# Interface edits in a minibinder against a RimJ/RimL family N-acetyltransferase

The starting design was a 91-residue minibinder that set three helices against a RimJ/RimL family protein N-acetyltransferase from Actinomycetes. All structures and effects on binding reported here were computed, not measured.

Target sequence: MTTHTGLTAVTWPLRTDRLSLRPATTGDTGATWHFRRRADVSHWITRASATLDDHRTWFEAPETLARTLVIEHSGAVIGDLMVKIEDAWAQTEIAEEARSVHAELGWVLDPDHAGHGYATEAVRELLRLCFEDLGLRRVTAVCFADNEASWRLMERVGMRREFHTVRDSLHRSGEWLDCLGYALLADEWRISRG

Starting design: VDPDNIDDVRDAYEESYQEYRQAKNRYSEQGYYRGPGGNPRLNRLESAYELYEAAYIFLLRADQSTSEDERRDFRDIAREGVRRADDLRAQ

Modelled complex:
Amino acid sequence: MTTHTGLTAVTWPLRTDRLSLRPATTGDTGATWHFRRRADVSHWITRASATLDDHRTWFEAPETLARTLVIEHSGAVIGDLMVKIEDAWAQTEIAEEARSVHAELGWVLDPDHAGHGYATEAVRELLRLCFEDLGLRRVTAVCFADNEASWRLMERVGMRREFHTVRDSLHRSGEWLDCLGYALLADEWRISRG
Amino acid sequence: VDPDNIDDVRDAYEESYQEYRQAKNRYSEQGYYRGPGGNPRLNRLESAYELYEAAYIFLLRADQSTSEDERRDFRDIAREGVRRADDLRAQ
Repeated sequence: MTTHTGLTAVTWPLRTDRLSLRPATTGDTGATWHFRRRADVSHWITRASATLDDHRTWFEAPETLARTLVIEHSGAVIGDLMVKIEDAWAQTEIAEEARSVHAELGWVLDPDHAGHGYATEAVRELLRLCFEDLGLRRVTAVCFADNEASWRLMERVGMRREFHTVRDSLHRSGEWLDCLGYALLADEWRISRG
Repeated sequence: VDPDNIDDVRDAYEESYQEYRQAKNRYSEQGYYRGPGGNPRLNRLESAYELYEAAYIFLLRADQSTSEDERRDFRDIAREGVRRADDLRAQ
């Protein structure tokens, strides 16, 4: 499969020691709004919806739902994940070979469930999904450099820092901030497993 | 595009993806190594193919579902995807 349709071949939910991961549905709008509305959550993430209706419009958009998983713990949604499958850059004549072989990843955890290793556990399973179930060759994630929790998590799961940009990103506070980019290759994943 | 016909939606997804890729390639030939970024036409074409893709995904999920409520919900999502993608492609 060349696109997000590969996720339809997965047997859901994915289970970890403590968590279940599954595709988002419109039934998840309220639960995801509950934690995404918090200022400490929206501080570092791209979207800060002002109202439930704004969040619903974005969250329930077909393209958003298609790339979103939710993290469940004991039957409750405690966070969400983004898997944006994308093309690698390629020279024009061989671009079809580079179709849908990368993914950009993202994640949000409800701060009320922080401090138990849940985000790390969920992201490790997300990496397994990407490399083992979807067969991707490379995944990436980015964050503001000041978002220490996020890039420390990336390093804990074995991702490798590839770039640091200088004051290239405008934060909603009005400040121009640095960003960090991380990546992991399928070969690196296989070595880290074992 | 008929959002209730999974073959039509699949075909629209492939056509819109190829349209986007061709536009992107022409843009790269005019641009240099980095390109100027933020091209509104490329953004619209990308959004359109992503919406057809999402519609196709939800039709696939509807075909896999045994719940009538779930199937209806998935088909509604697919219809919205096609509607928005059709609008973007008409521009």

Binder helix 2 lay across the target's N-terminal segment (H4 to T8) and a helical patch formed by target P62, E63, L65, A66 and R67. Helix 3 met the same patch, while helix 1 reached a more polar region comprising target D87, T92, E96 and R99. Each mutant was built on the working design, the best binder so far, and compared with it. Edits always refer to binder residues.

## 1. Y13H+I77M

Binder Y13 touched target T3 and hydrogen-bonded to target R99, and binder I77 rested against target P62 and L65. On this prediction, the pair would weaken binding, and it was dropped. H13 only grazed target R99, and M77 kept target L65 alone. Either loss could have been responsible.

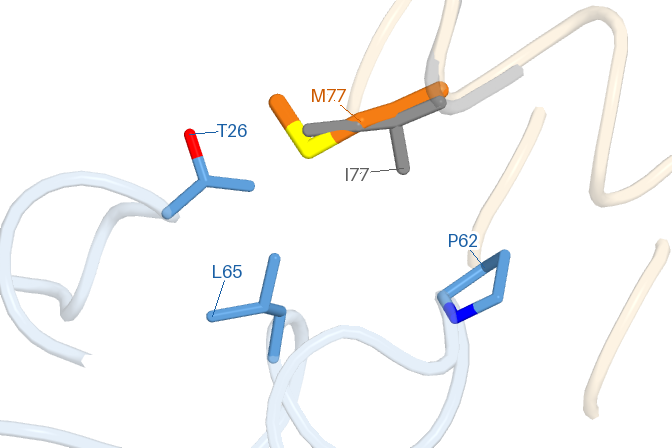
I77M beside target T26, P62 and L65, with the old side chain gray, the new one orange and target residues blue. Each close-up shows one of several predicted models, with close polar atoms joined by dashes; only those that persist from model to model count as bonds in the text.

## 2. Y17E+E53I+I57H

Binder Y17 hydrogen-bonded to target D87, binder E53 did so to target H4, and binder I57 lay against target H4 and T5. Per the model, these edits probably impair recognition severely. E17 formed a salt bridge with target R99, but binder E14 lost its own, and H57 shifted to target T8 and A66. The hydrogen bonds to target D87 and H4 disappeared, possibly contributing to the decline.

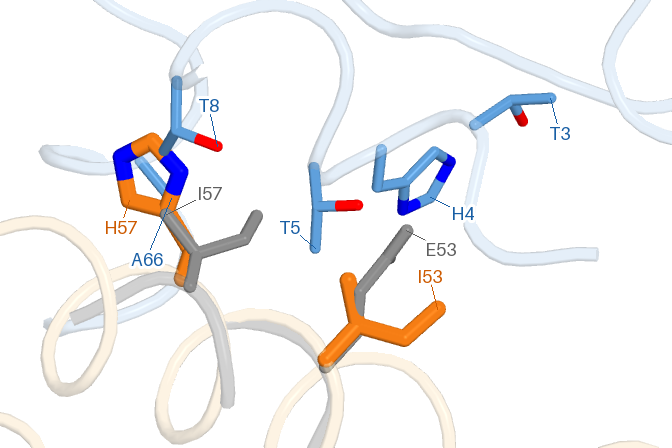
I57H and E53I with target T3, H4, T5, T8 and A66.

## 3. L60T

Binder L60 contacted target T5 and T8. Given L60T, the model would expect essentially unaltered binding, so leucine stayed. T60 touched only target T8, suggesting that this position's contact with target T5 was dispensable.

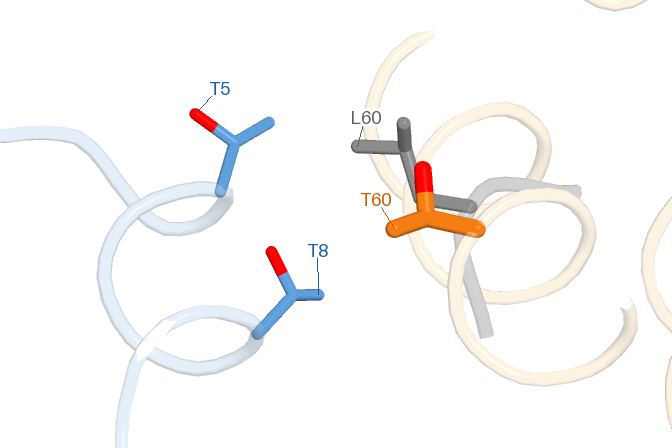
L60T next to target T5 and T8.

## 4. R21Q+F58R+G81T

Binder R21 formed a salt bridge with target E96, binder F58 covered target L65 and A66, and binder G81 just reached target P62. Scoring the combination suggested much poorer binding. The mutant could not be placed reliably on the target. Putting a charged arginine against a nonpolar patch was a plausible cause, although that edit was not isolated.

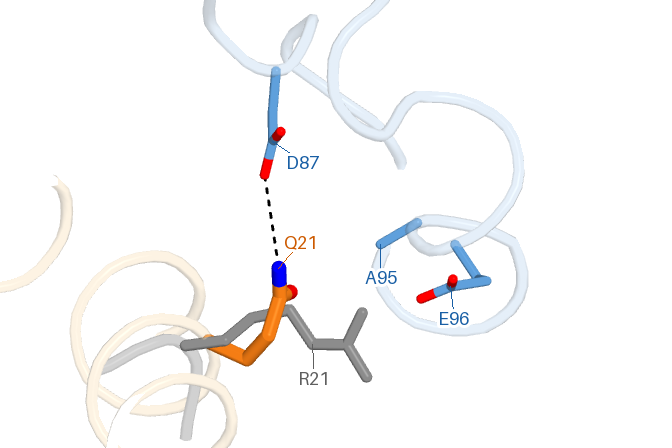
R21Q with target D87, A95 and E96.

## 5. I77K

Binder I77, on helix 3, made nonpolar contacts with target P62 and L65. With lysine there, the binder was predicted to bind worse. K77 touched target T26 and L65 and hydrogen-bonded to the backbone of target E60, but both it and binder L51 lost target P62. The new polar bond apparently did not repay the lost packing on proline.

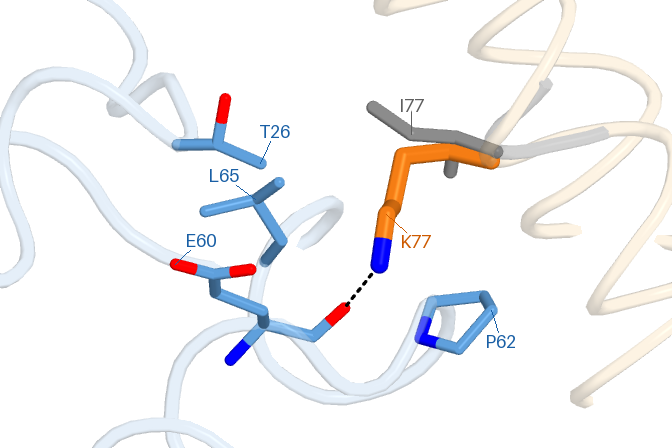
I77K among target T26, E60, P62 and L65.

## 6. L51K+F58Y+I77Y

Binder L51 lay against target P62 and E63, while binder F58 and I77 together covered target P62, L65 and A66. On this prediction, the edits would make binding far weaker. K51 paired with target E63, and the tyrosines hydrogen-bonded to target A66 and T26. However, binder R84 lost its salt bridge, and binder positions 51, 77 and 80 all left target P62. Trading nonpolar cover for polar bonds probably suited this patch poorly.

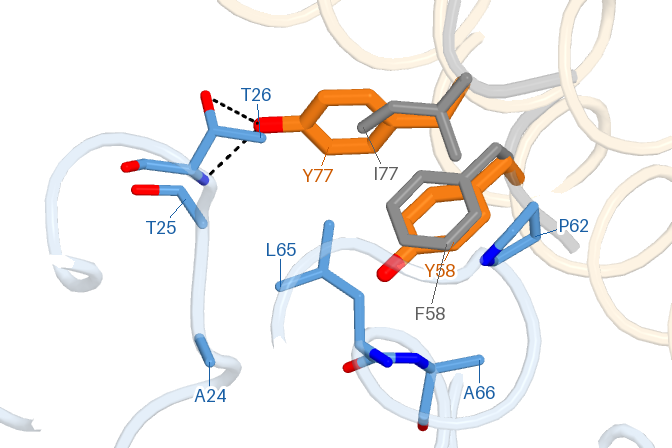
I77Y and F58Y with target T26, P62, L65 and A66.

## 7. Y17F+A54G+R61I

Binder Y17 hydrogen-bonded to target D87, binder A54 sat against target P62, and binder R61 touched target P23. Per the model, this set probably causes a large loss of recognition. No dependable bound arrangement emerged. Phenylalanine lacks the tyrosine hydroxyl, glycine tends to loosen helices, and isoleucine lacks arginine's reach, so any of them might have contributed.

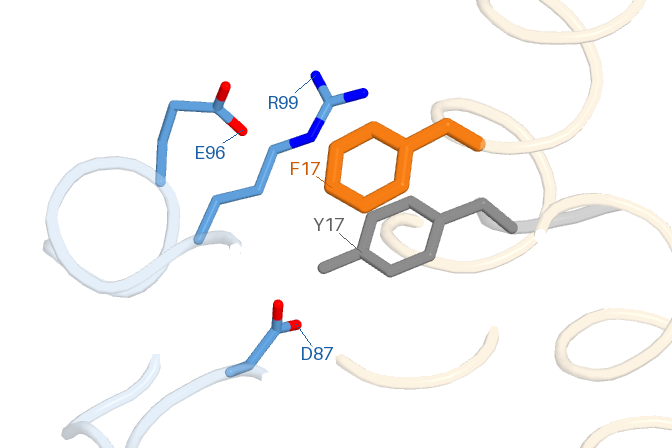
Y17F near target D87, E96 and R99.

## 8. L51K

Binder L51, which contacted target P62 and E63, was now changed alone. Given L51K, the model would expect diminished binding. K51 gained a salt bridge to target E63 but left target P62, and binder R84 again lost its bridge. The lysine seemed merely to replace an existing charge pair while giving up nonpolar contact.

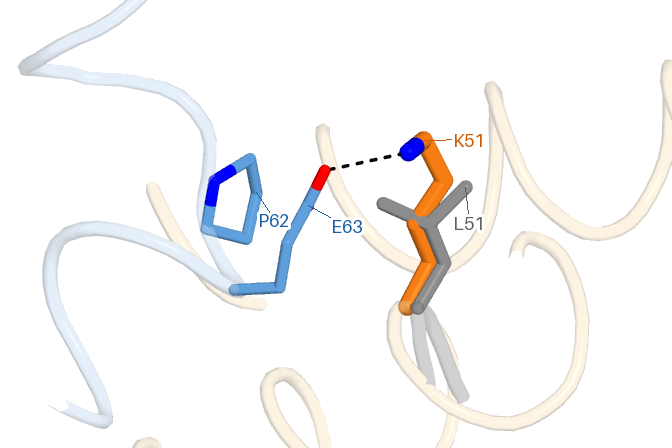
L51K beside target P62 and E63.

## 9. E50W+A54K

Binder E50 formed a salt bridge with target R67, and the small binder A54 fitted against target P62. Scoring the pair suggested far poorer binding. The model found no convincing placement for this mutant. Loss of the charge pair, crowding of the proline by lysine, or both could explain this.

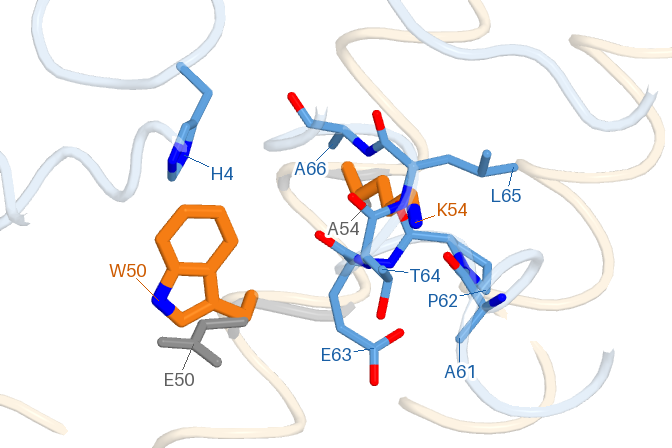
E50W and A54K laid onto the earlier design's pose, with target H4 and A61 through A66.

## 10. N25Y+E46D

Binder N25 rested on target T92, and binder E46 made marginal contact with target K84. The edited binder was predicted to bind worse. Y25 still touched target T92, while the shorter D46 had no lasting partner. These small differences did not clearly explain the result.

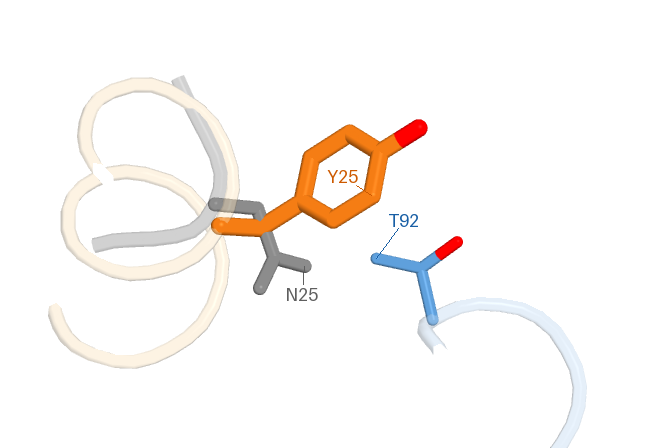
N25Y next to target T92.

## 11. N43Q

Binder N43, on helix 2, had no persistent contact with the target. On this prediction, N43Q would leave binding about the same, and it was not adopted. Q43 also stayed clear of the target, as might be expected of a conservative edit outside the interface.

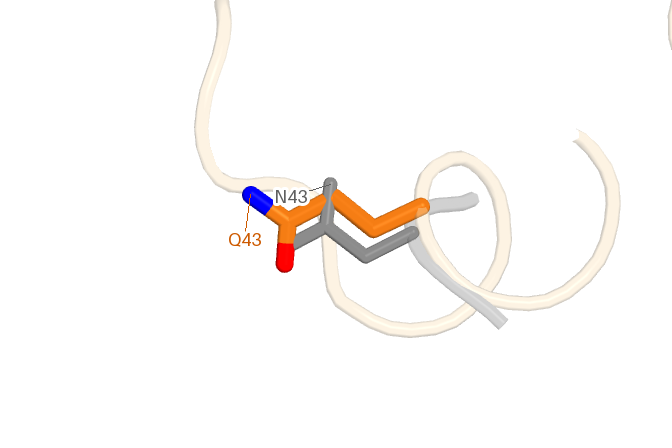
N43Q, with no target residue near enough to draw.

## 12. Y17R+G81S

Binder Y17 lay against target D87 and R99, hydrogen-bonding to the former, and binder G81 skimmed target P62. Per the model, the pair probably impairs recognition. R17 formed salt bridges with target D87 and E96 but approached the positively charged target R99. S81 pressed on target P62, while binder L51, R61 and I77 lost packing. Charge repulsion or displacement by the serine may have outweighed the gains.

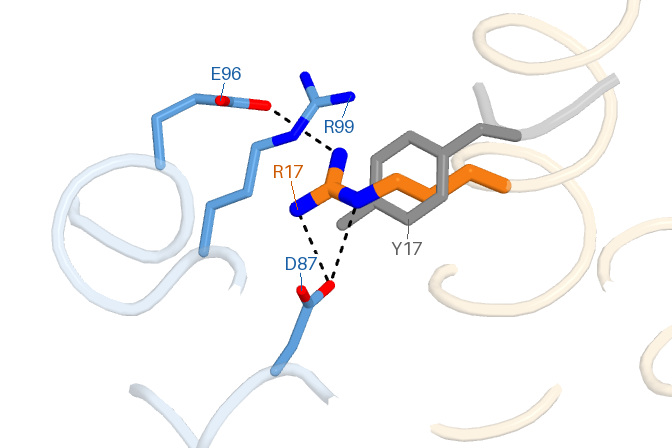
Y17R among target D87, E96 and R99.

## 13. E53T

Binder E53 hydrogen-bonded to the backbone and side chain of target H4. Given E53T, the model would expect roughly unchanged binding, and the starting design remained the working design. T53 touched the histidine without those bonds, while binder Y13 and E50 gained polar contacts with target T2 and K84, respectively. Either the lost bonds mattered little or the new ones compensated.

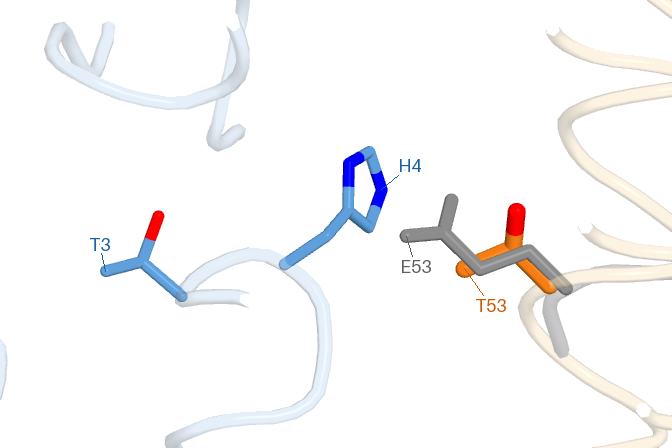
E53T with target T3 and H4.

## 14. L60I

Binder L60 lay against target T5 and T8. Scoring L60I suggested better binding, and the edit entered the working design. I60 touched only target T8, as threonine had, so the contacts alone did not explain the gain. Both side chains are beta-branched, but the larger, wholly nonpolar isoleucine may have fitted that surface more closely.

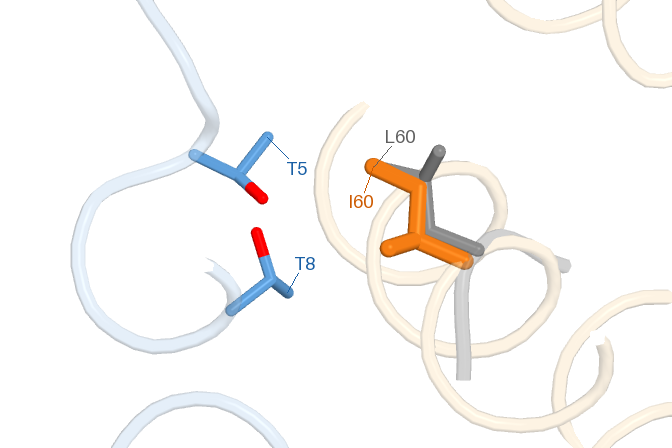
L60I beside target T5 and T8.

## 15. F58M+D76R

Binder F58 covered target L65 and A66, whereas binder D76 had no stable partner on the target. This mutant was predicted to bind better, and both edits were carried forward. M58 preserved the nonpolar contacts, and R76 formed a salt bridge with target E60. Binder R61 gained hydrogen bonds to the backbone of target L65 and A66, although binder I77 lost target L65. Flexible methionine may have let helix 2 settle, and the charge reversal complemented an acidic residue, but their contributions were not separated.

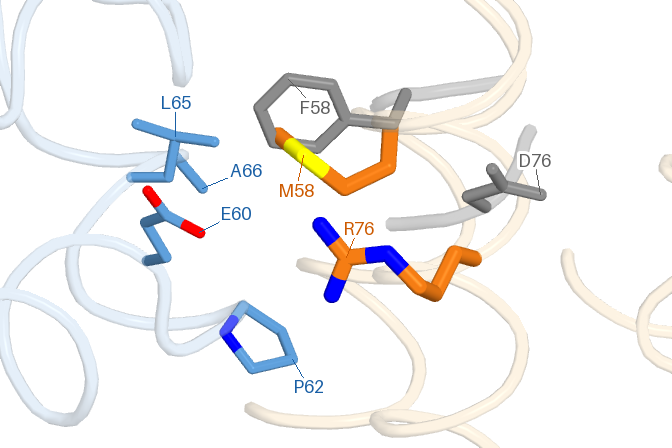
F58M and D76R with target E60, P62, L65 and A66.

## 16. D73R+I77D

In the working design, binder D73 hydrogen-bonded to target T26, and binder I77 rested on target P62. On this prediction, the pair would weaken binding greatly, and it was discarded. Both new side chains made only glancing contact, binder R76 lost its salt bridge, and binder I57 and F74 lost packing. Aspartate was probably unsuited to the nonpolar patch, consistent with I77K, though D73R may have shared the cost.

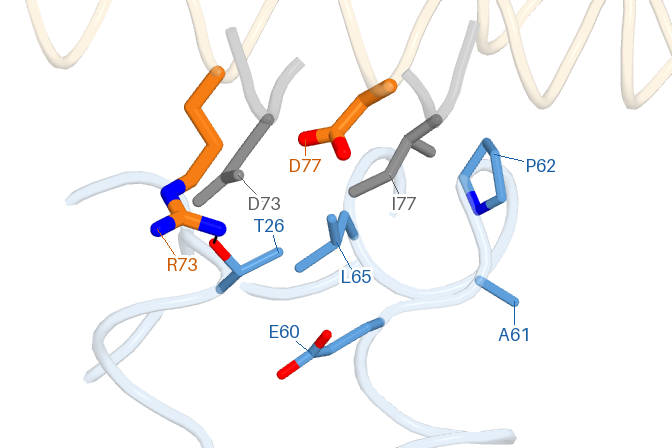
I77D and D73R near target T26, E60, A61, P62 and L65.

## 17. Q22R+S28A+Y33P

Binder Q22 and S28, on helix 1, made no sustained target contact, and binder Y33, in a loop, brushed target W89. Per the model, these edits probably enhance recognition, and all were kept. None of the new residues steadily engaged the target, so contacts did not explain the gain. Alanine might have stabilized the helix, or proline stiffened the loop.

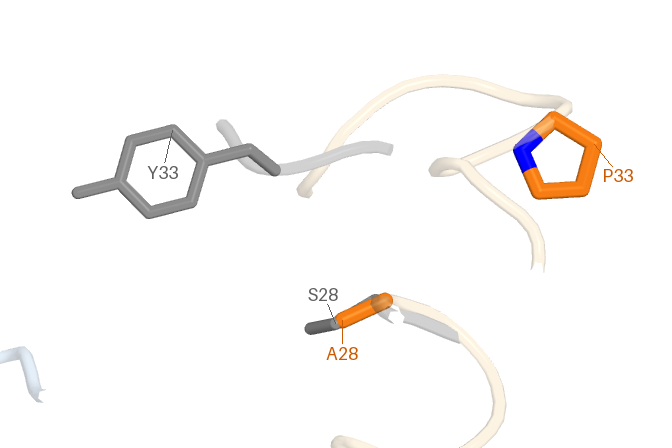
Y33P and S28A, with the old binder laid onto the new pose and no target residue near enough to draw.

## The final design and what the target favors

The best design was Q22R+S28A+Y33P+F58M+L60I+D76R. It was predicted to bind far better than the starting design, with a confidently modelled interface.

Final sequence: VDPDNIDDVRDAYEESYQEYRRAKNRYAEQGYPRGPGGNPRLNRLESAYELYEAAYIMLIRADQSTSEDERRDFRRIAREGVRRADDLRAQ

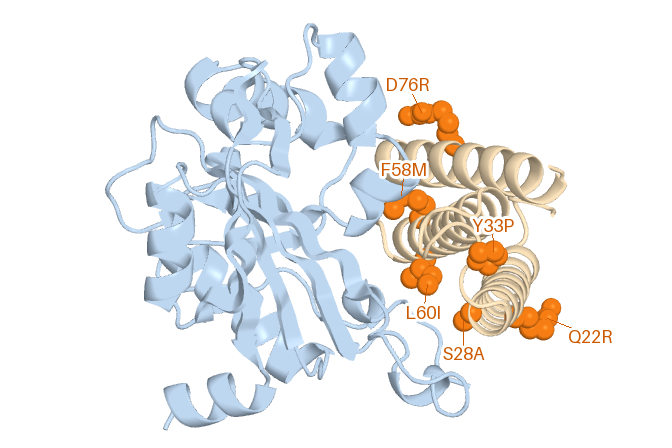
The final complex, with the target pale blue, the binder pale orange and side chains that differ from the start as orange spheres.

The predictions favored a nonpolar center, with small binder A54 and aliphatic I77 on target P62, binder I57 and M58 around target A66, and binder I60 on target T8. Around it, they favored complementary charges: binder E14, E50, R76 and R84 opposite target R99, R67, E60 and E63, respectively. Binder Y13, Y17 and D73 supplied hydrogen bonds to target R99, D87 and T26, and binder R61 and Q64 bonded to the target backbone. Many of these preferences rested on combined edits or on contacts alone.

The predictions disfavored lysine at binder positions 51 and 77 and, less certainly, charge at 54 or 58 and replacement of binder Y17. Every mutant that replaced binder I77 fared worse. Above all, they argued against gaining hydrogen bonds or salt bridges at the expense of nonpolar packing on target P62.